Changing a minibinder against a phage tail protein

The target is a phage tail protein from Chromobacterium.

Target sequence: MAINIVEYDDTGRILQTGTSRPENIKLDRAAGKRILAVVADPVTQYVRDGAIAPRPPATAQLDGLVLRQLPAPCWLYIDGAEYRCADAVCELSFAHPGRHVVVVEAFPAQTAVFEVTT

Starting binder: NKISEEFIQRVISAFGNFGPELRKVLNSYSEEFLNSPVGKRMITAIVAYGIKNPVRTEEDFKKFLEFMKKFLEKYEKEQ

Folding the sequences together gives this model.
């Protein structure tokens, strides 16, 4: 009888969801894994104080090529490249024309995603 | 710049129960390809897909695979 589980890390980020049998859950916990027997969504939820909590909504907005209201500090992923941003505003520039994807990460806030065509 | 394993793990976790299946798909590509400009754009597009399109059923994962196929077909013309 498999039950729904999430495995999470020391910040509360959900690393994996799935199903597991009670006896395997006991073994995994004995091995030091952080497991809750719940259904959860890693995109919108995380673990806080031993329970599932909502991830705060993303605040970032894209105005032309300017990201505003960034959670400072945050990580920006632009076409696979990682950048650290310490400010609430960031101007984007792209070396190549075409469709680009910009991802804003500031856990536990929800991830923001923007598509930019240049 | 190489794509960090932390970023890849975030991509994998966004796919929930289909994280292991996504890992298998990514492992089917060479490290050289994944760190190429096309590969980097593909990985970034995959995380964007997972955020915008919850992958919760096998049908959802099939739609994702069709997205990847179309993405790669577009860039095959550039090689």
């Amino acid at each position: 009888m498999a039950i729904n589980i999430v495995e999470y890390d020391d910040t509360g980020r959900i690393l994996q969801t799935g199903t597991s049998r009670p006896e395997n859950i006991k073994l995994d916990r004995a091995a030091g894994k952080r497991i809750l027997a719940v259904v959860a969504d890693p995109v919108t939820q995380y673990v806080r104080d031993g329970a599932i909590a909502p991830r705060p909504p993303a605040t970032a907005q894209l105005d032309g090529l300017v990201l505003r209201q960034l959670p400072a500090p945050c990580w920006l992923y632009i076409d696979g490249a990682e950048y650290r941003c310490a400010d609430a505003v960031c101007e984007l520039s792209f070396a190549h024309p075409g469709r680009h994807v910009v991802v804003v990460e500031a856990f536990p806030a929800q991830t923001a995603v923007f598509e930019v065509t240049t | 710049n190489k794509i960090s394993e932390e970023f890849i793990q975030r991509v994998i976790s966004a796919f929930g129960n289909f994280g292991p299946e996504l890992r298998k798909v990514l492992n089917s590509y060479s490290e050289e390809f994944l760190n190429s400009p096309v590969g980097k754009r593909m990985i970034t597009a995959i995380v964007a897909y997972g955020i915008k399109n919850p992958v919760r059923t096998e049908e959802d994962f099939k739609k994702f695979l069709e997205f990847m196929k179309k993405f790669l077909e577009k860039y095959e013309k550039e090689q």

All structures and binding outcomes described here are computed predictions, not measurements.

1. The first design combines F7Y, N17D, E31D and F71Y. Binder Phe7 rests on target Tyr77, binder Asn17 hydrogen-bonds to target Thr17 and Gly18, and the other two positions make no steady contact. Is this variant predicted to hold the target as well as the starting binder? Result: Yes, and even better, so it becomes the incumbent. Binder Tyr7 and Asp17 keep those partners, while binder Lys52 loses a salt bridge to target Glu115. The contacts do not explain the gain.

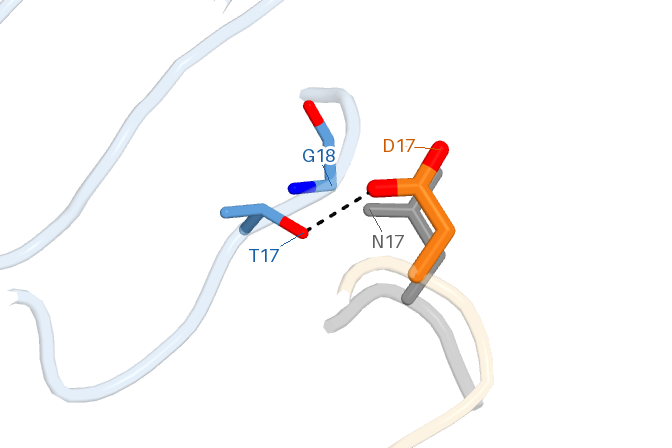
N17D beside target Thr17 and Gly18, with the old side chain gray, the new one orange and target residues blue. Each close-up shows one of several predicted models, with close polar atoms joined by dashes; the text counts only contacts that most of the models share.

2. Binder Thr44, in helix 4, lies against target Asp79 and Val101 and hydrogen-bonds to the Gly80 backbone. Is T44V harmful or helpful to the modelled complex? Result: Harmful, and the incumbent stays. Valine meets target Tyr77 and Val101, while binder Arg10 loses contact with target Glu105. Valine resembles threonine in shape but has no hydroxyl, so the missing hydrogen bond is the likely cost.

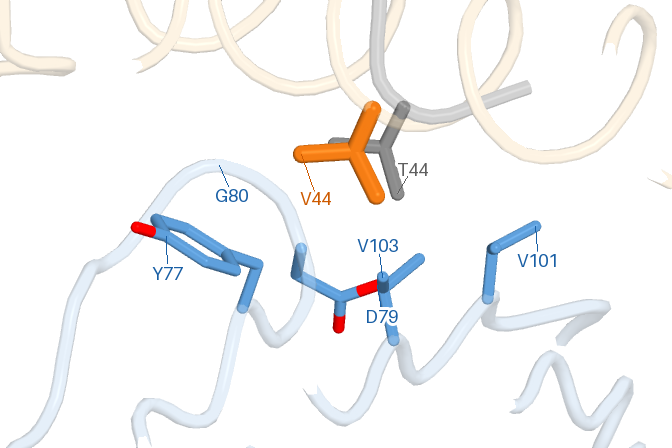
T44V among target Tyr77, Asp79, Gly80 and Val101.

3. Consider P20S, K40S, I51S and K52H. On the target, the proline grazes Gln16, the lysines touch Gly80 and Val113 respectively, and the isoleucine nestles among Val43, Thr111 and Val113. Is this a better predicted binder than the incumbent? Result: No, a far poorer one, with no reliable bound arrangement. Shrinking the isoleucine to a polar serine plausibly removes hydrophobic packing, though any of the changes may contribute.

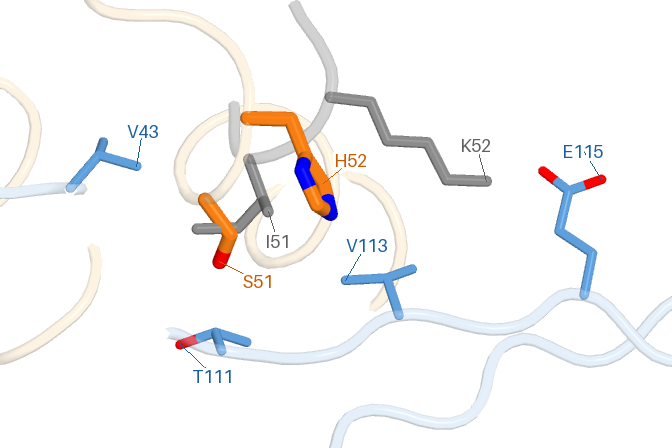
I51S and K52H near target Val43, Thr111 and Val113.

4. Next come A14S, I51M, K52A and R56K. Binder Ala14 brushes target Val43, binder Ile51 and Lys52 share target Val113, and binder Arg56 forms a salt bridge with target Asp41. Is the variant expected to hold on as well as before? Result: No, far less well, and it cannot be placed with confidence. Disturbed packing around target Val113 is one possible cause.

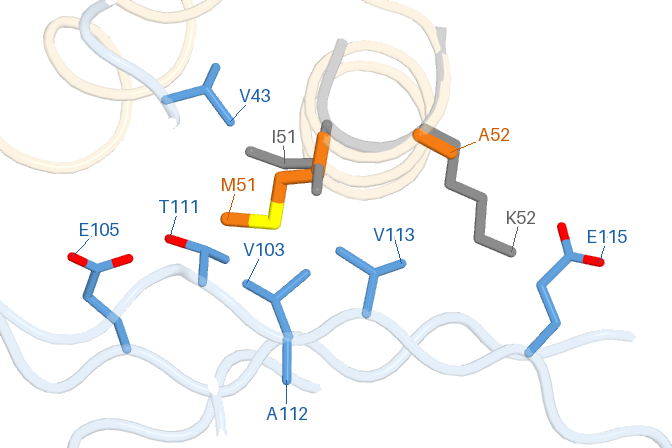
I51M and K52A near target Val43, Thr111 and Val113, with the variant laid onto the earlier design's pose.

5. Binder Gln9 hydrogen-bonds to the target's Leu15 backbone, while binder Lys40, Arg41 and Lys52 lean on target Gly80, Asp79 and Val113 respectively. Do Q9V, K40R, R41Y and K52N together harm or help? Result: They greatly harm predicted binding, leaving the docking uncertain. Removing a positive charge beside target Asp79 might matter, but no change is isolated.

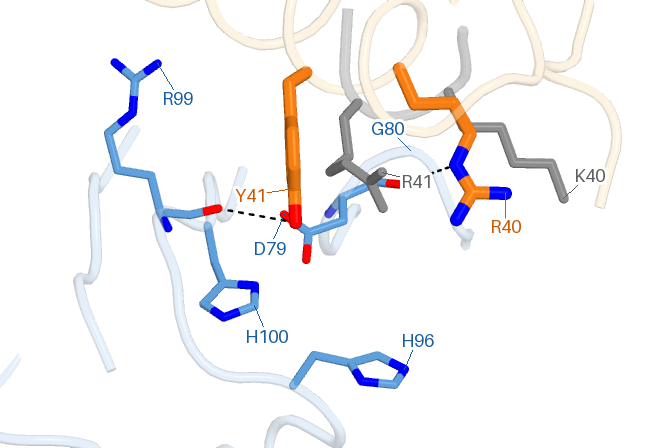
R41Y and K40R near target Asp79, Gly80 and Arg99.

6. R56W alone replaces the binder's loop arginine that pairs with target Asp41. Does it make a better predicted binder? Result: No, a far poorer one, without a dependable pose. The bulky indole may be hard to accommodate in this loop, so the result need not mean that the salt bridge is essential.

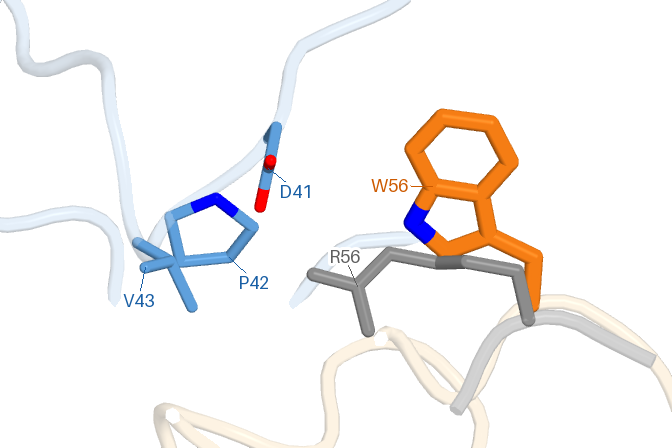
R56W beside target Asp41, Pro42 and Val43.

7. Take R10D, D17Y, K40H and A48V. Binder Arg10 touches target Glu105 and the like-charged Arg13, and hydrogen-bonds to target Tyr77. Binder Asp17 bonds to target Thr17 and Gly18, while binder Lys40 and Ala48 meet target Gly80 and Val113. Does the predicted hold survive? Result: No, it is far weaker, and no trustworthy placement emerges. A carboxylate near target Glu105, disrupted hydrogen bonds or crowding could each contribute.

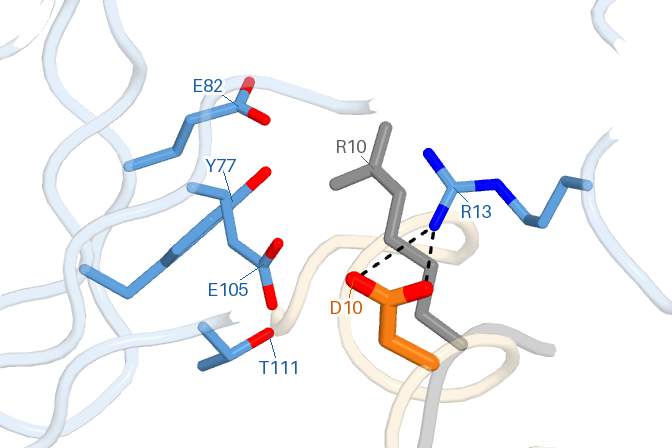
R10D near target Arg13, Tyr77 and Glu105.

8. Binder Val47, in helix 4, sits against target Val103. Is V47F harmful or helpful? Result: Very helpful to predicted binding, and this design becomes the incumbent. Phenylalanine keeps target Val103 and reaches target Tyr77, probably covering strand surface that valine leaves open. Target Glu82 also gains hydrogen bonds with binder Ser4 and packing from binder Tyr7.

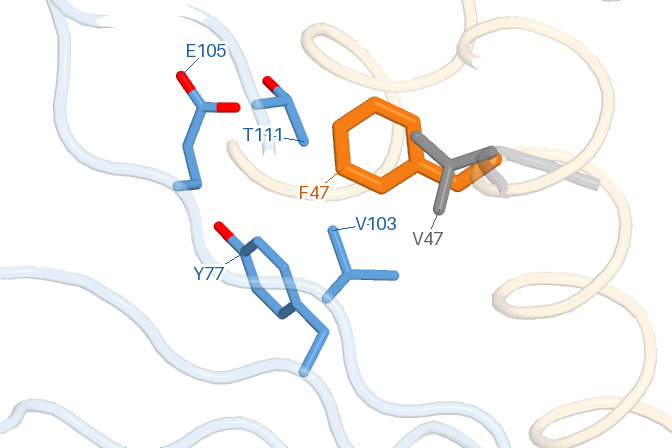
V47F near target Tyr77 and Val103.

9. F47L replaces the ring that spans target Tyr77 and Val103. Is the leucine version a better predicted binder than the incumbent? Result: No, it is poorer. Leucine retains only target Val103, suggesting that hydrophobicity must come with enough reach to meet target Tyr77.

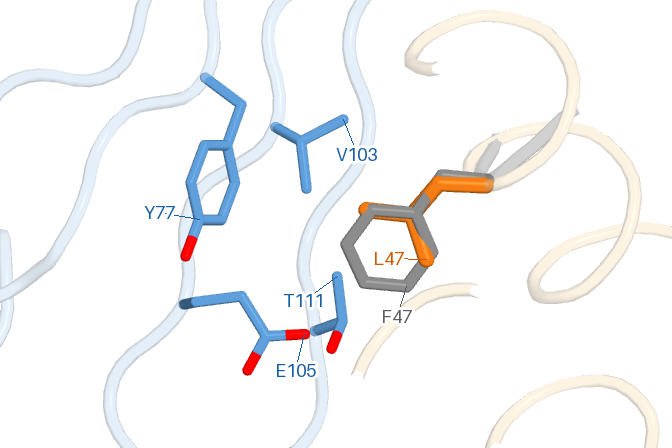
F47L near target Tyr77 and Val103.

10. Now consider K2I, Q9E, A48S and G50E. Binder Lys2 and Gly50 skim target Glu82 and Val43, while binder Gln9 and Ala48 contact target Leu15 and Val113. Does the variant hold on as well in the prediction? Result: No, far less well, and its position is unresolved. Adding a hydroxyl and a charge near the target's valines may be costly, though the changes cannot be separated.

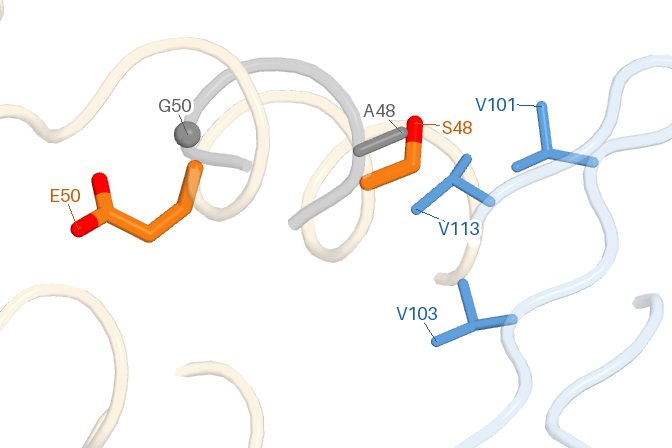
A48S and G50E with target Val101, Val103 and Val113.

11. Binder Ile3, Gly16 and Pro20 make only glancing contacts, around target Glu82, Thr17 and Gln16, and binder Lys40 rests on target Gly80. Are I3Y, G16Q, P20S and K40R jointly harmful or helpful? Result: Very harmful to the modelled complex. The tyrosine and arginine both touch target Gly80, the latter adding hydrogen bonds, but some contacts with target Glu82 and Asp79 disappear. Replacing glycine and proline may also alter the backbone around binder Asp17.

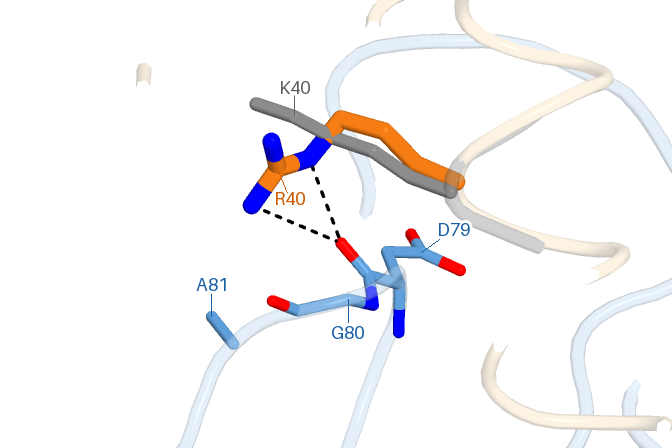
K40R beside target Asp79, Gly80 and Ala81, with the old binder laid onto the new pose.

12. Binder Gln9, in helix 1, lies against target Leu15 and bonds to its backbone. Does Q9K give a better predicted binder? Result: No, they are on par, and the incumbent stays. Lysine makes no steady target contact, so the glutamine's interactions appear dispensable.

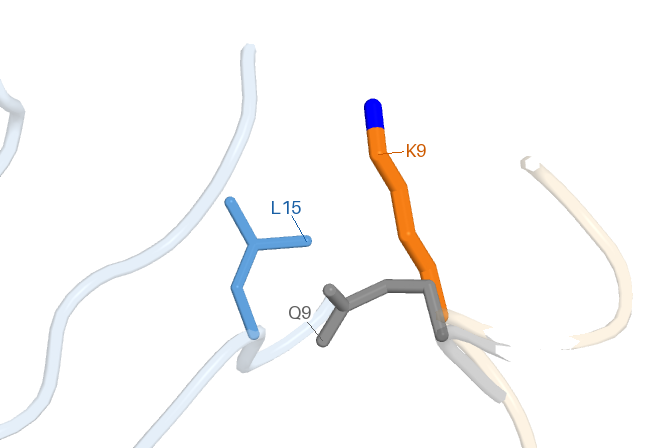
Q9K beside target Leu15.

13. This design carries S4R, R10Q, R41H and K74W. On the target, the serine bonds to Glu82, the first arginine contacts Arg13, Tyr77 and Glu105, the second touches Asp79, and the lysine lies near the like-charged Arg99. Is the predicted hold as good as before? Result: No, it is weaker. Binder Arg4 gains a salt bridge to target Glu82 and binder His41 a hydrogen bond to target Asp79, but binder Gln10 lacks the bond to target Tyr77. Binder Tyr7, Ser13 and Thr44 also shed contacts, and the losses may outweigh the gains.

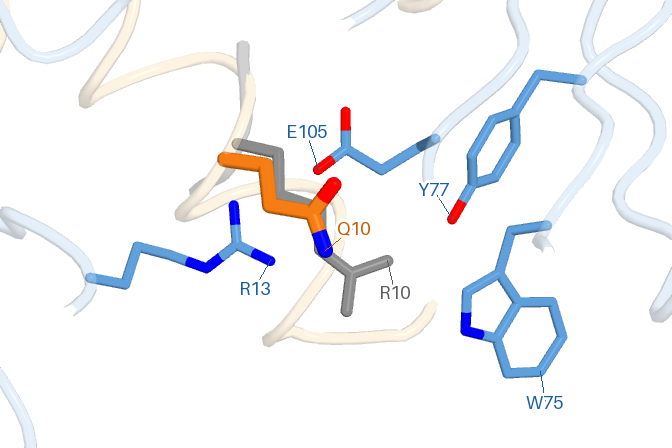
R10Q near target Arg13, Tyr77 and Glu105.

14. Binder Ser4, in the opening loop, hydrogen-bonds to target Glu82 through both backbone and side chain. Is S4N harmful or helpful? Result: Harmful to predicted binding. Asparagine scarcely meets target Glu82, and binder Tyr7 and Thr44 lose some packing. Serine's short hydroxyl side chain probably suits this bonding geometry better.

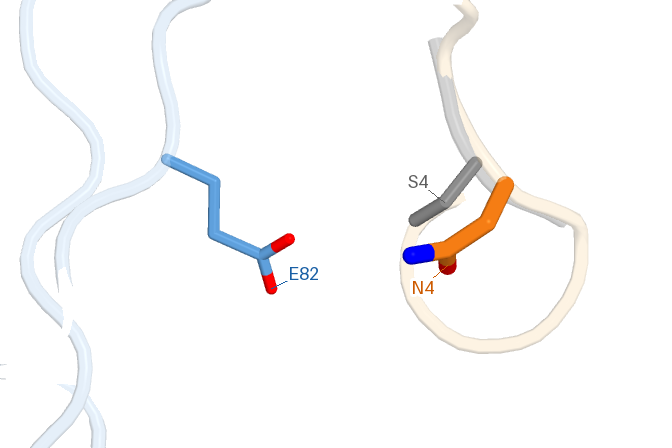
S4N beside target Glu82.

15. Take Y7F, P37E, A45S and R56K. Binder Tyr7 rests on target Tyr77 and Glu82, binder Pro37 and Ala45 have no steady target partner, and binder Arg56 pairs with target Asp41. Is this the better predicted binder? Result: No, they are about equal, and the incumbent stays. Binder Phe7 keeps both partners, while binder Lys56 makes no salt bridge. Unless the changes offset one another, neither that bridge nor the tyrosine hydroxyl seems essential.

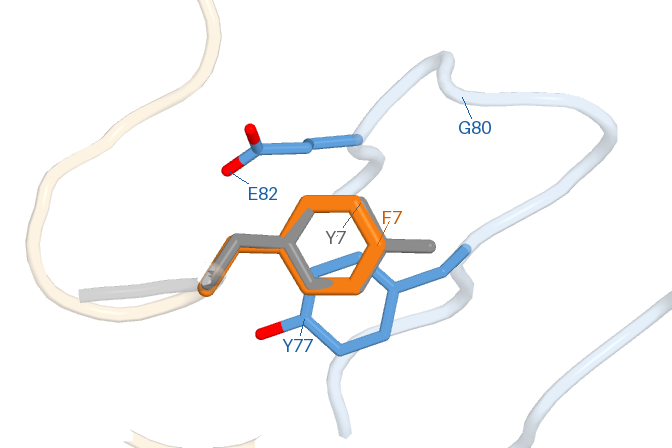
Y7F near target Tyr77, Gly80 and Glu82.

16. Binder Lys52, in helix 4, lies against target Val113. Is K52Y expected to hold on as well? Result: No, less well. Tyrosine keeps that contact and adds a hydrogen bond to the same residue's backbone, so the contacts leave the decline unexplained.

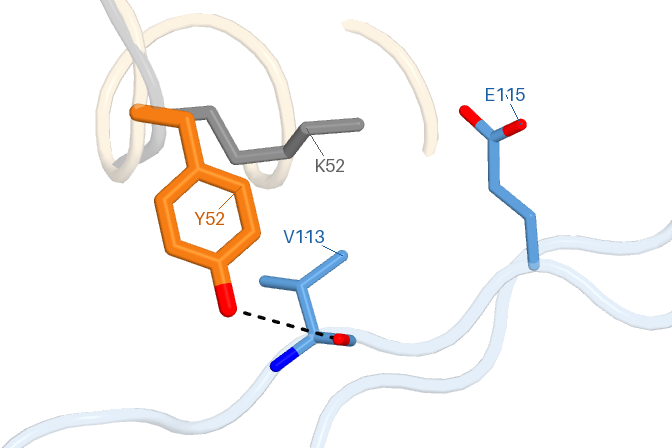
K52Y near target Val113 and Glu115.

17. Binder Tyr7 touches target Tyr77 and Glu82, binder Phe47 spans target Tyr77 and Val103, and binder Val11 and Phe18 lack steady target contacts. Do Y7F, V11T, F18Y and F47Y harm or help? Result: They harm the modelled complex. Binder Tyr47 hydrogen-bonds to target Glu105 and Thr111 but leaves target Tyr77, and binder positions 4 and 7 lose target Glu82. The hydroxyl may draw the ring away, although the other changes could contribute.

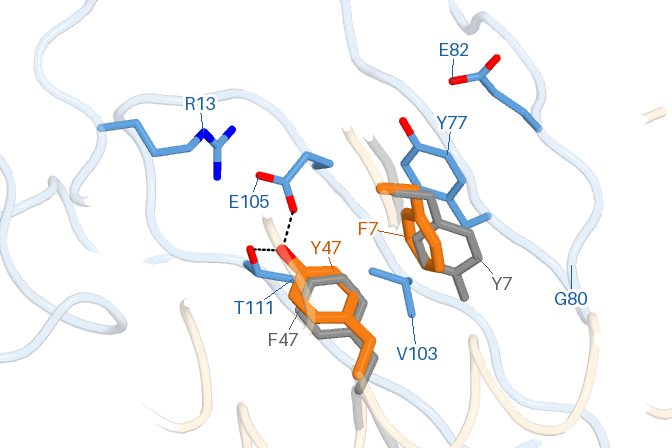
F47Y and Y7F among target Tyr77, Glu82, Val103, Glu105 and Thr111.

The best is design 8, which carries F7Y, N17D, E31D, V47F and F71Y and is predicted to bind far better than the start, with a confidently modelled interface.

Final binder: NKISEEYIQRVISAFGDFGPELRKVLNSYSDEFLNSPVGKRMITAIFAYGIKNPVRTEEDFKKFLEFMKKYLEKYEKEQ

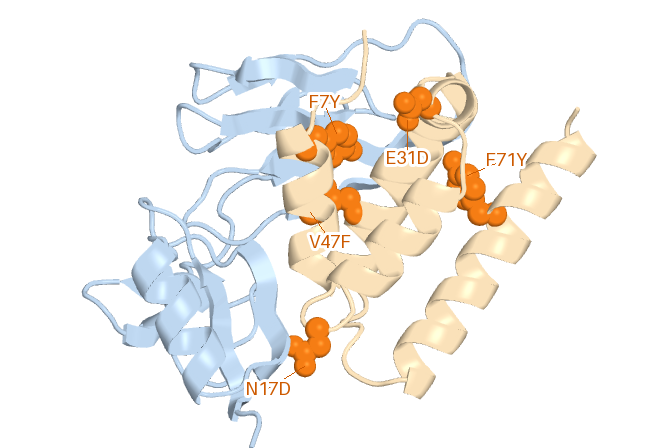
The final complex, with the target pale blue, the binder pale orange and side chains that differ from the start as orange spheres.

What, then, does this target want? In binder helix 4, the predictions favor phenylalanine at 47, spanning target Tyr77 and Val103, and threonine at 44, bonding to the target's Gly80 backbone. They also favor a small hydroxyl side chain at binder position 4, facing target Glu82. Single changes support all three.

More tentatively, since these positions change only in groups, the predictions favor nonpolar binder Ala48 and Ile51 around target Val113, binder Arg10 beside target Tyr77, and hydrogen bonding from binder position 17 to target Thr17 and Gly18. The binder appears to tolerate phenylalanine at 7 and lysine at 9 or 56. The predictions argue against bulky aromatics at binder positions 52 and 56, and against assuming that an added hydrogen bond improves a design.